Student: The target is an anti-sigma factor antagonist from Bacteroidales, with this sequence: MNINVTNTPDLLTIALAGRLDTATSPDFDNQVAQYLTPANVKDIVIDCSELEYISSAGLRSLIIVLKAAKGAGHTVRLTGVKEQIRTVLDMTGISSLFK

The starting design is a 79-residue minibinder: SKEELIEILREIRDVAKQEGVDPDEVERLLQKLAKLAEKNPEYKQLMDQFIVIIEVFVEDGDYEQAIKVLEKWIEFLEN

Backbone model:
Amino acid sequence: MNINVTNTPDLLTIALAGRLDTATSPDFDNQVAQYLTPANVKDIVIDCSELEYISSAGLRSLIIVLKAAKGAGHTVRLTGVKEQIRTVLDMTGISSLFK
Amino acid sequence: SKEELIEILREIRDVAKQEGVDPDEVERLLQKLAKLAEKNPEYKQLMDQFIVIIEVFVEDGDYEQAIKVLEKWIEFLEN
């Protein structure tokens, strides 16, 4: 699992590569936590173009990011979502939350 | 059975719609869903995902989002 964070004044971009699952989601949560405080949070793009798999633990991690940003009045978008991942997001009803 | 899973999801939705939601009742229903999912392996992974998502929204008291996702899941399973 590779996580690449690009932090600009107006936008936080989190690029994911590999698998977001039970084994990797704790590392994701720890790496992004500093950017999700009320003082730091901003609009977020999660780049999923290299994301190959997401589990329920990964879904929880993404919802936590969404709630932190929306709670502060900011948006979260997903980009590059592969069809297999999109199907999971649509079935769980989560896809509408990342618009 | 699938019908029993749907019925528990309906019960959770109905509890979430009440004024003054009882979080202990929601938790009891989620445990009931988890136990039934153990008996229905073809649905277990999907129900585990549903439980995680509901728990996140309920922990924050965001019952409107919990209701929205529950309604989508019930519709999906009925079709």

What does the site look like?

Tutor: On the target, one helical stretch offers S56, hydrophobic L59 and I63, and positively charged R60 and K67, next to a loop carrying Y53, I54 and S55. A second, mostly helical stretch supplies T87, V88, D90, M91, T92, I94 and L97, with G93 in a loop. All the structures here are predicted, and the outcomes come from scoring their interfaces, not from measurement.

Student: The first trial makes I53L+V56A in the binder's third helix, together with K72R in its fourth. The starting design has no reliable placement on the target, so their contacts are unknown. What happens?

Tutor: The variant ranks lower, and the starting design remains the running best. The placement is still uncertain, so contacts cannot explain the result.

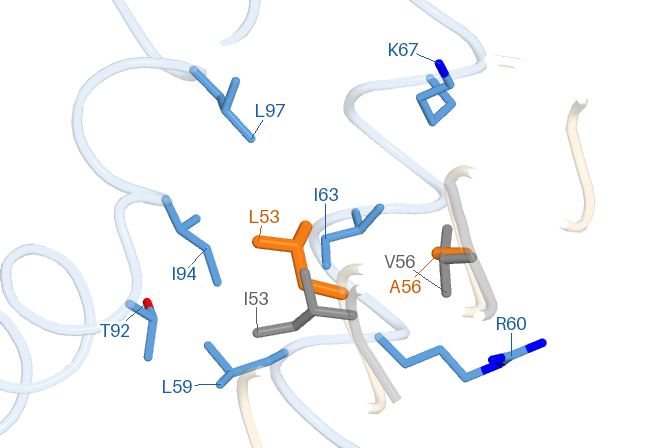
Binder substitutions I53L+V56A near target L59, I63 and I94, with old side chains gray, new ones orange and target residues blue. The close-ups each come from a single predicted structure, whose polar contacts are dashed; the discussion ignores those that don't recur across predictions.

Student: Trial 2 is Q49Y in the binder's third helix, again with no dependable contacts beforehand. How does it fare?

Tutor: Predicted affinity increases, and Q49Y is carried forward. The tyrosine hydrogen-bonds to the backbone of target I54 and rests against S55, S56, V88 and T92. A broad ring with a polar tip probably helps anchor the binder in one position.

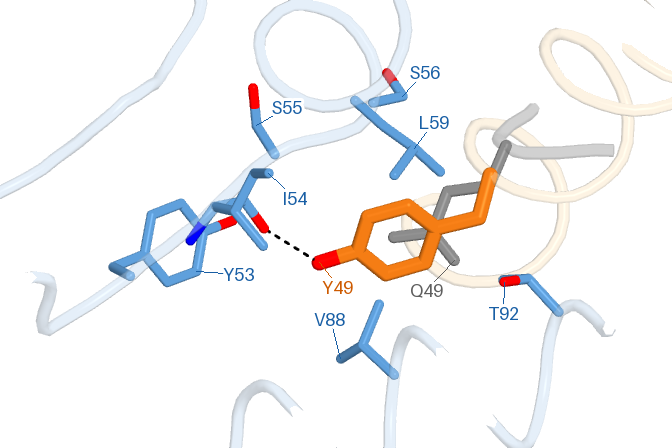
Binder Q49Y with target I54, S55, S56, V88 and T92.

Student: Trial 3 is L46S+I53M+F57M. Binder L46 touches target M91, I53 meets target L59, T92 and I94, and F57 lies against target L97. What is the result?

Tutor: It is inferior by the score. Binder M53 adds target I63 and L97, and M57 keeps its predecessor's contact, but S46 only grazes target M91. Uncovering that methionine may be costly, though the three substitutions cannot be separated.

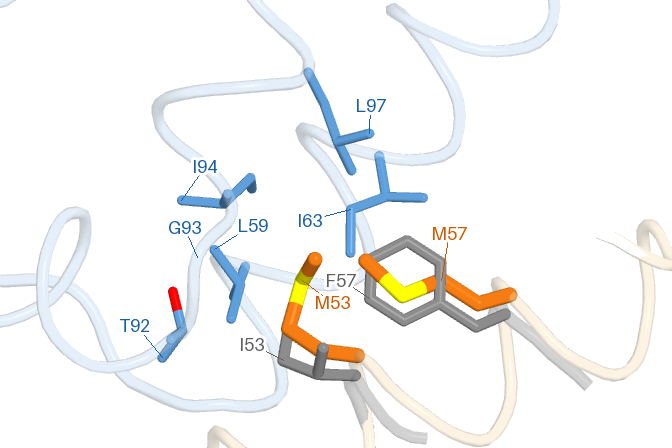
Binder I53M+F57M with target L59, I63, T92, I94 and L97.

Student: In trial 4, E55D+E59Q+K72P, binder E55 and E59 start with salt bridges to target R60 and K67 respectively, and K72 hydrogen-bonds to the backbone of target D90. Where does it rank?

Tutor: Lower than the running best. D55 keeps its bridge, but Q59 merely brushes target R60, and P72 has no stable contact. Binder F57 and F76 also lose target L97 and M91, despite some new contacts elsewhere. The lost charge pair and proline's tendency to disrupt helices are both plausible causes.

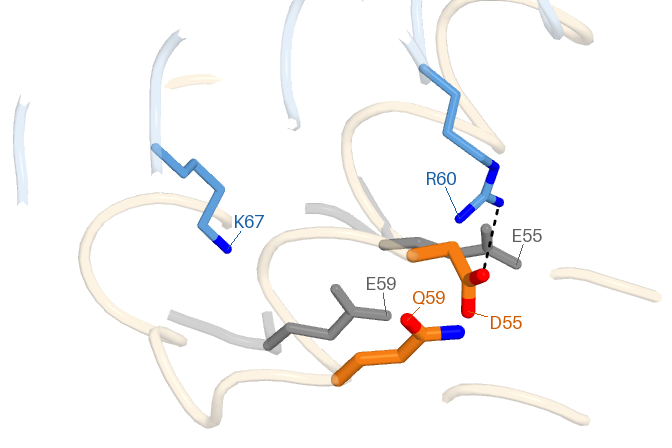
Binder E55D+E59Q with target R60 and K67.

Student: Trial 5 is V69L, in the binder's fourth helix, where valine hardly reaches target T92 and G93. What does leucine do?

Tutor: It ranks far higher and becomes part of the running best. L69 settles against target G93 and I94, while binder V56, F57 and K72 gain packing with target K67, I63 and G93 respectively. The longer side chain seems to close a gap and help seat both helices.

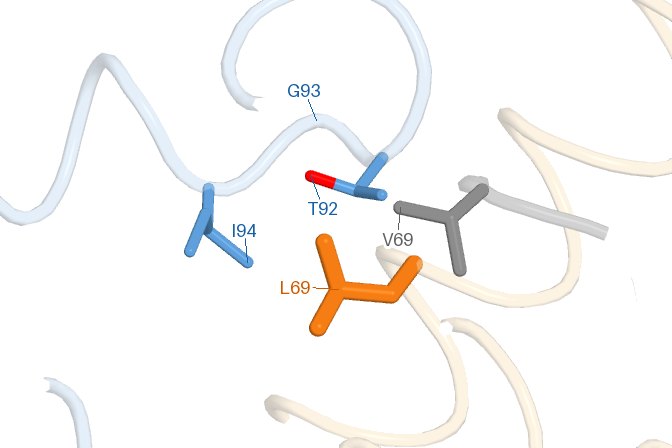
Binder V69L with target T92, G93 and I94.

Student: Trial 6 is F50T+F57L+L69N. Binder F50 contacts target T92, F57 covers target I63 and L97, and L69 has the packing just described. How does it compare?

Tutor: Predicted affinity decreases sharply. T50 has no lasting contact, L57 only skims target K67, and N69 scarcely meets target T92 and G93. Giving up so much hydrophobic packing at once is the likely cause, with no single substitution isolated.

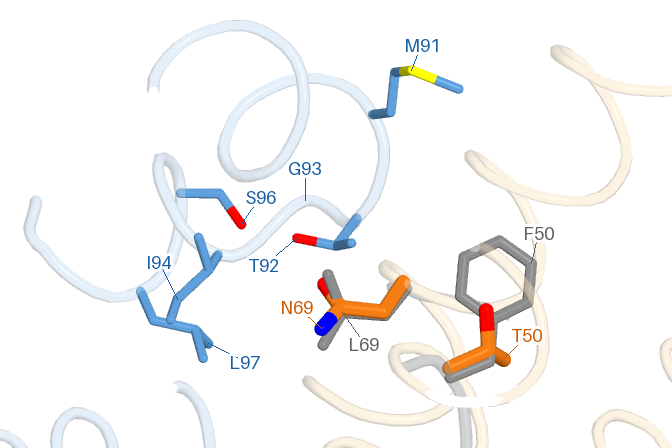
Binder F50T+L69N with target M91, T92, G93 and I94.

Student: What about trial 7, L46F+F57L+K72D? Beforehand, L46 sits on target M91, F57 on target I63 and L97, and K72 on target G93.

Tutor: That combination is far inferior by the score. F46 still touches target M91, but L57 and D72 disengage, and binder I53 loses target I63 and I94. Both trials containing F57L fall steeply, which suggests that the ring's reach matters, although neither tests it alone.

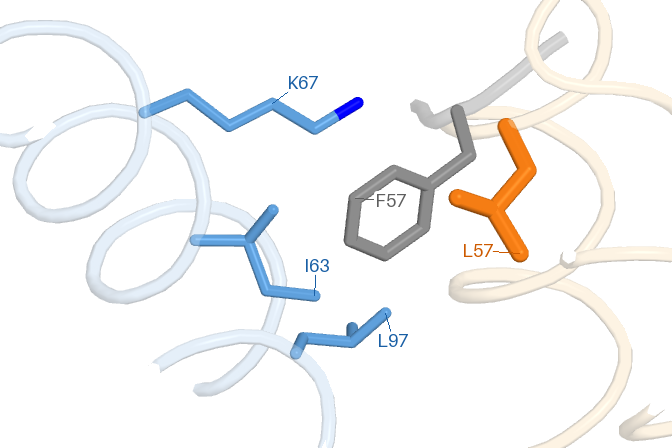
Binder F57L with target I63, K67 and L97.

Student: Trial 8 is P23K+V52T+D60S. P23, in the binder's second helix, has no stable target contact. V52 lies against target S56 and R60, and D60 packs and forms a salt bridge with target K67. What follows?

Tutor: The design ranks higher, and all three are kept. K23 stays off the interface, T52 keeps valine's contacts, and S60 hydrogen-bonds to target K67, whose salt bridge passes to binder D62. This arrangement may suit the lysine better, and threonine may suit its polar neighbors, but the credit cannot be divided.

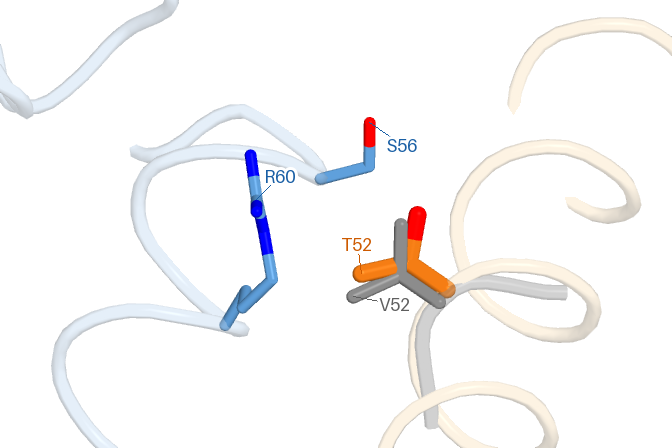
Binder V52T with target S56 and R60.

Student: Trial 9 is E7S, in the binder's first helix, where glutamate makes no persistent contact with the target. Does it matter?

Tutor: Predicted affinity is essentially unchanged, and E7 stays. Serine makes no persistent contact either, presumably because this position lies away from the site.

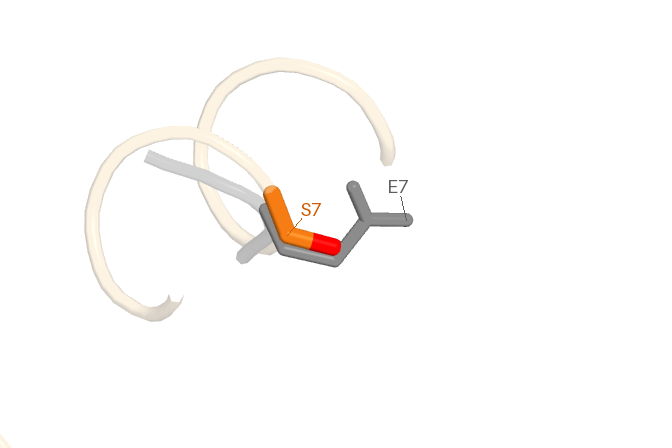
Binder E7S, with no target residue near enough to draw.

Student: Trial 10 is K72F, replacing the binder lysine that rests on target G93. How does it rank?

Tutor: About level with the running best, so lysine remains. The ring touches target T92 as well as G93, but the added contact brings no evident benefit.

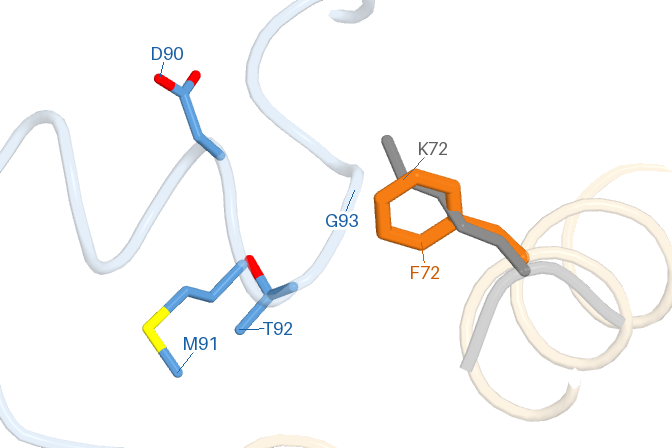
Binder K72F with target D90, M91, T92 and G93.

Student: Trial 11 is L69T+W73N. Binder L69 now touches target G93, while W73 leans on target T92 and hydrogen-bonds to its backbone. What comes of the pair?

Tutor: It is superior by the score and becomes the running best. T69 packs against target T92 and hydrogen-bonds to its backbone, and N73 bonds to the backbone of target M91. Binder Y49 and F50 also gain contact with that methionine, although some contacts go, including binder D62's salt bridge. Small polar side chains may fit this accessible backbone well, but the gain belongs to the pair.

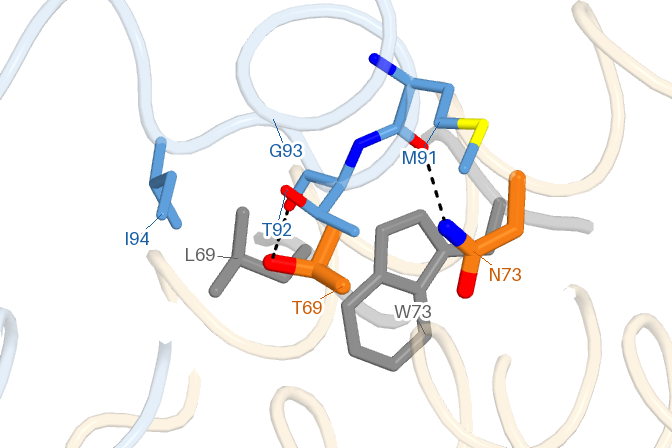
Binder L69T+W73N with target M91, T92, G93 and I94.

Student: Trial 12 is N73Y, replacing the asparagine bonded to the backbone of target M91. What is the effect?

Tutor: A large decrease in predicted affinity. Y73 finds no steady partner, and binder Y49 loses target L59 and M91, though other packing appears. Asparagine's short reach probably places the backbone bond in a way that a bulky ring does not.

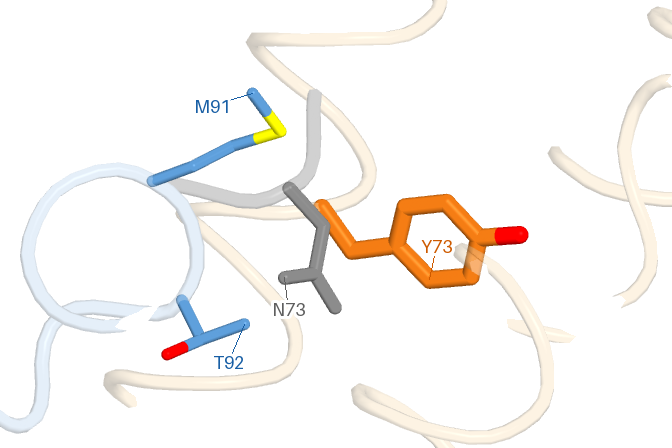
Binder N73Y with target M91 and T92.

Student: Trial 13 is Q65E+N73Y. Binder N73 starts with that same bond, and Q65 hydrogen-bonds to the backbone of target G93 and touches L97. How do they do together?

Tutor: They rank far lower. This time Y73 packs against target T92 and bonds to its backbone, but E65 loses hold of the target. Glutamate cannot donate a hydrogen bond to a backbone carbonyl as glutamine can, which may contribute, although N73Y alone already brings a large drop.

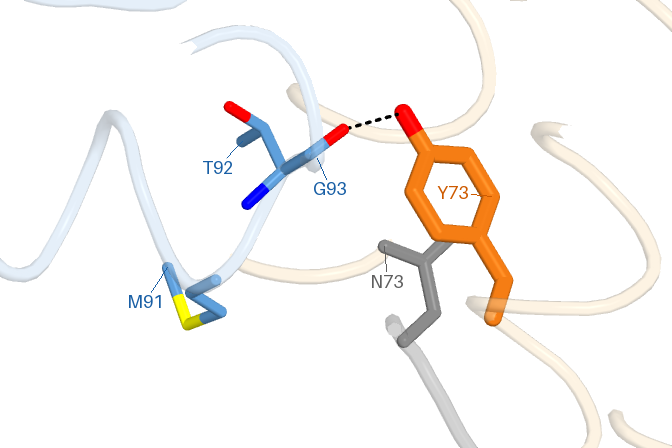
Binder N73Y with target M91, T92 and G93.

Student: Trial 14 changes only that glutamine, with its contacts to target G93 and L97. What does Q65W give?

Tutor: A design far inferior by the score. Tryptophan lies against target K70 and L97, but the bond to G93 is gone, and packing shifts along the binder's third helix. Extra surface apparently does not make up for a well-placed amide.

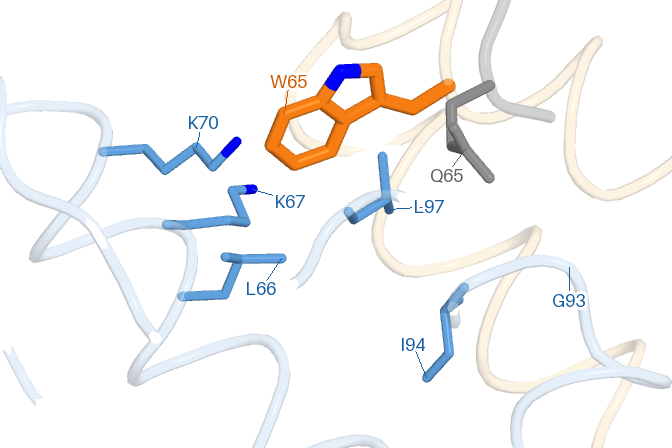
Binder Q65W with target K70, G93, I94 and L97.

Student: Trial 15 is K72L, with the binder's lysine still resting on target G93. And the outcome?

Tutor: Predicted affinity decreases greatly. Leucine hardly reaches target G93, binder Y49 loses target M91, and binder V56 and F57 lose contacts with target K67. Since phenylalanine is tolerated here in an earlier design, reaching the glycine may matter more than carrying a positive charge.

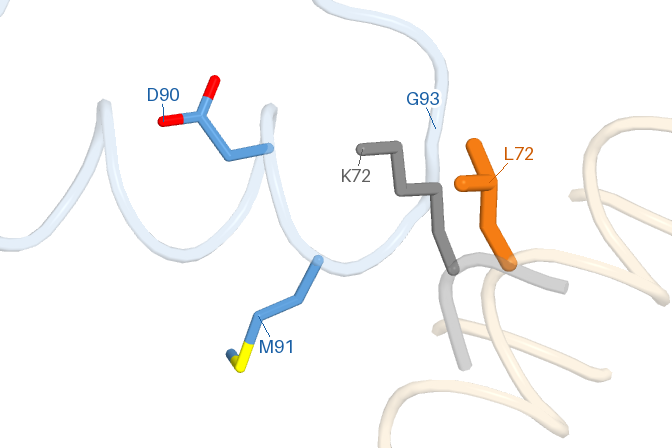
Binder K72L with target D90, M91 and G93.

Student: Trial 16 is F50R+K72F. Binder F50 currently touches target M91, and K72 target G93. Where does that land?

Tutor: It ranks lower. R50 bonds to the backbone of target M91 and touches T92, while F72 covers target T92 and G93. However, binder Q45 loses its hydrogen bond to target Y53, and binder V56 its backbone bond to target K67. The earlier neutral result for K72F points toward the arginine, but the surrounding residues have changed since then.

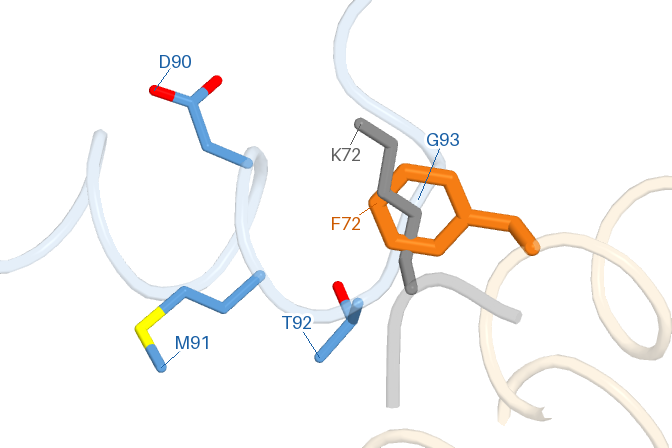
Binder K72F with target D90, M91, T92 and G93.

Student: Trial 17 is T52Q, where the binder's threonine sits against target S56 and R60. How does glutamine compare?

Tutor: It is far inferior by the score, even though it keeps both contacts and adds a hydrogen bond to target R60. The local contacts do not explain this. The longer side chain may shift the binder, since its F50 loses target M91 and its F57 loses target I94.

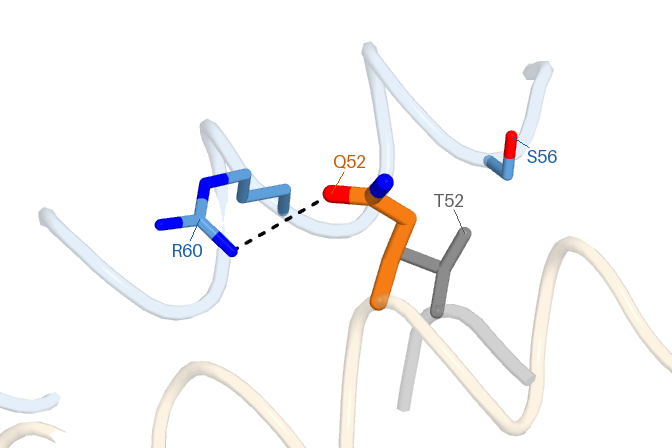
Binder T52Q with target S56 and R60.

Student: Trial 18 is Y49F. The binder's tyrosine bonds to the backbone of target I54 and contacts S55, S56, L59, V88 and M91. What changes?

Tutor: The design ranks far lower. Phenylalanine keeps most of the packing but loses the bond to target I54 and the contact with M91, and binder Q45 lets go of target Y53. Only the hydroxyl is removed, so its hydrogen bond very likely helps position this end of the interface.

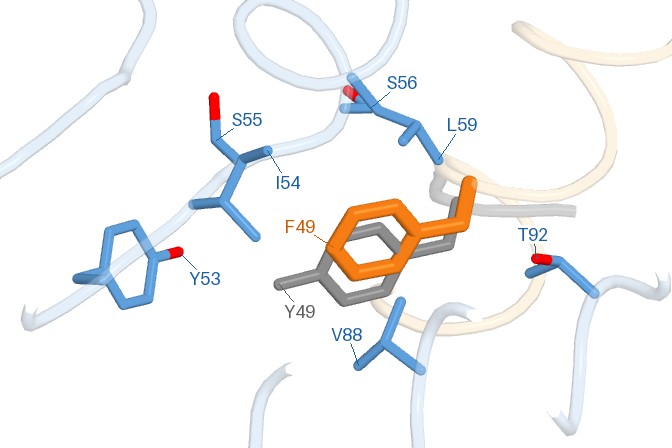
Binder Y49F with target Y53, I54, S55, S56, L59 and V88.

Student: Trial 19 is Q65E+N73Y+F76R. Binder Q65 and N73 bond to the target backbone at G93 and M91, Q65 also touches target L97, and F76 rests on target M91. How does it fare?

Tutor: Predicted affinity decreases steeply. R76 still touches target M91, and Y73 packs and bonds at target T92, but E65 has no stable contact. This resembles Q65E+N73Y, so losing the two amides may be explanation enough, and the effect of F76R remains unclear.

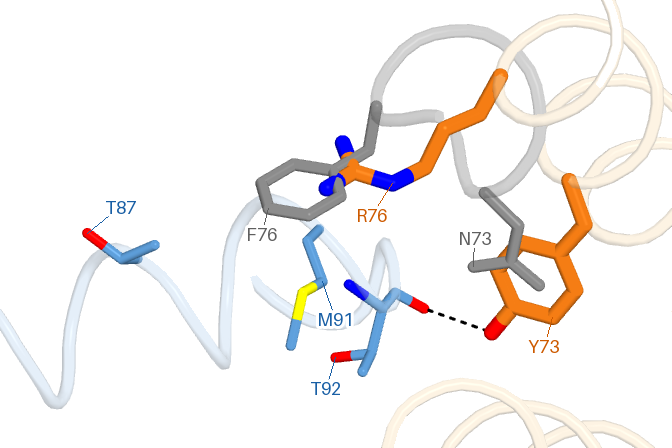
Binder N73Y+F76R with target T87, M91 and T92.

Student: Which design is best overall?

Tutor: The one from trial 11, carrying P23K+Q49Y+V52T+D60S+V69T+W73N relative to the start. It ranks far higher than the starting design, and its interface is predicted with confidence. Its sequence is: SKEELIEILREIRDVAKQEGVDKDEVERLLQKLAKLAEKNPEYKQLMDYFITIIEVFVESGDYEQAIKTLEKNIEFLEN

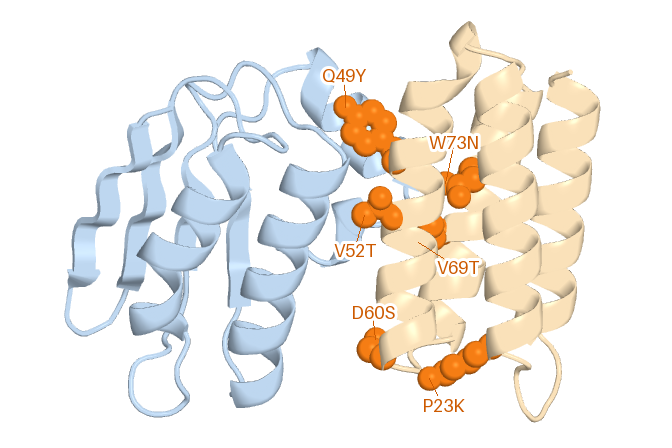
The whole final complex, with the target pale blue, the binder pale orange and side chains that differ from the start as orange spheres.

Student: So what does this target want from a binder?

Tutor: The predictions favor two helices that combine hydrophobic packing with hydrogen bonds to the target's backbone. The clearest case is tyrosine at binder position 49, with its ring packed and its hydroxyl available to target I54. On the fourth helix, they favor Q65, T69 and N73, which bond to the target backbone at G93, T92 and M91. Leucine also improves on valine at 69, and threonine's advantage is seen only together with N73.

Around those bonds, the favored binder covers target M91 with hydrophobic L46, F50 and F76, and sets I53, V56 and F57 against the patch formed by target L59, I63, I94 and L97. Support for these is less direct, since they change only in combinations. It also keeps a compact T52 beside target S56 and R60, polar Q45 and S60 for target Y53 and K67, and a side chain at 72 that reaches target G93.

The predictions argue against removing the hydroxyl at binder position 49, putting large rings at 65 or 73, lengthening 52 to glutamine, placing leucine at 72 and, less certainly, shrinking F57. A new local contact is no guarantee of higher predicted affinity, because it can come with losses elsewhere along the interface.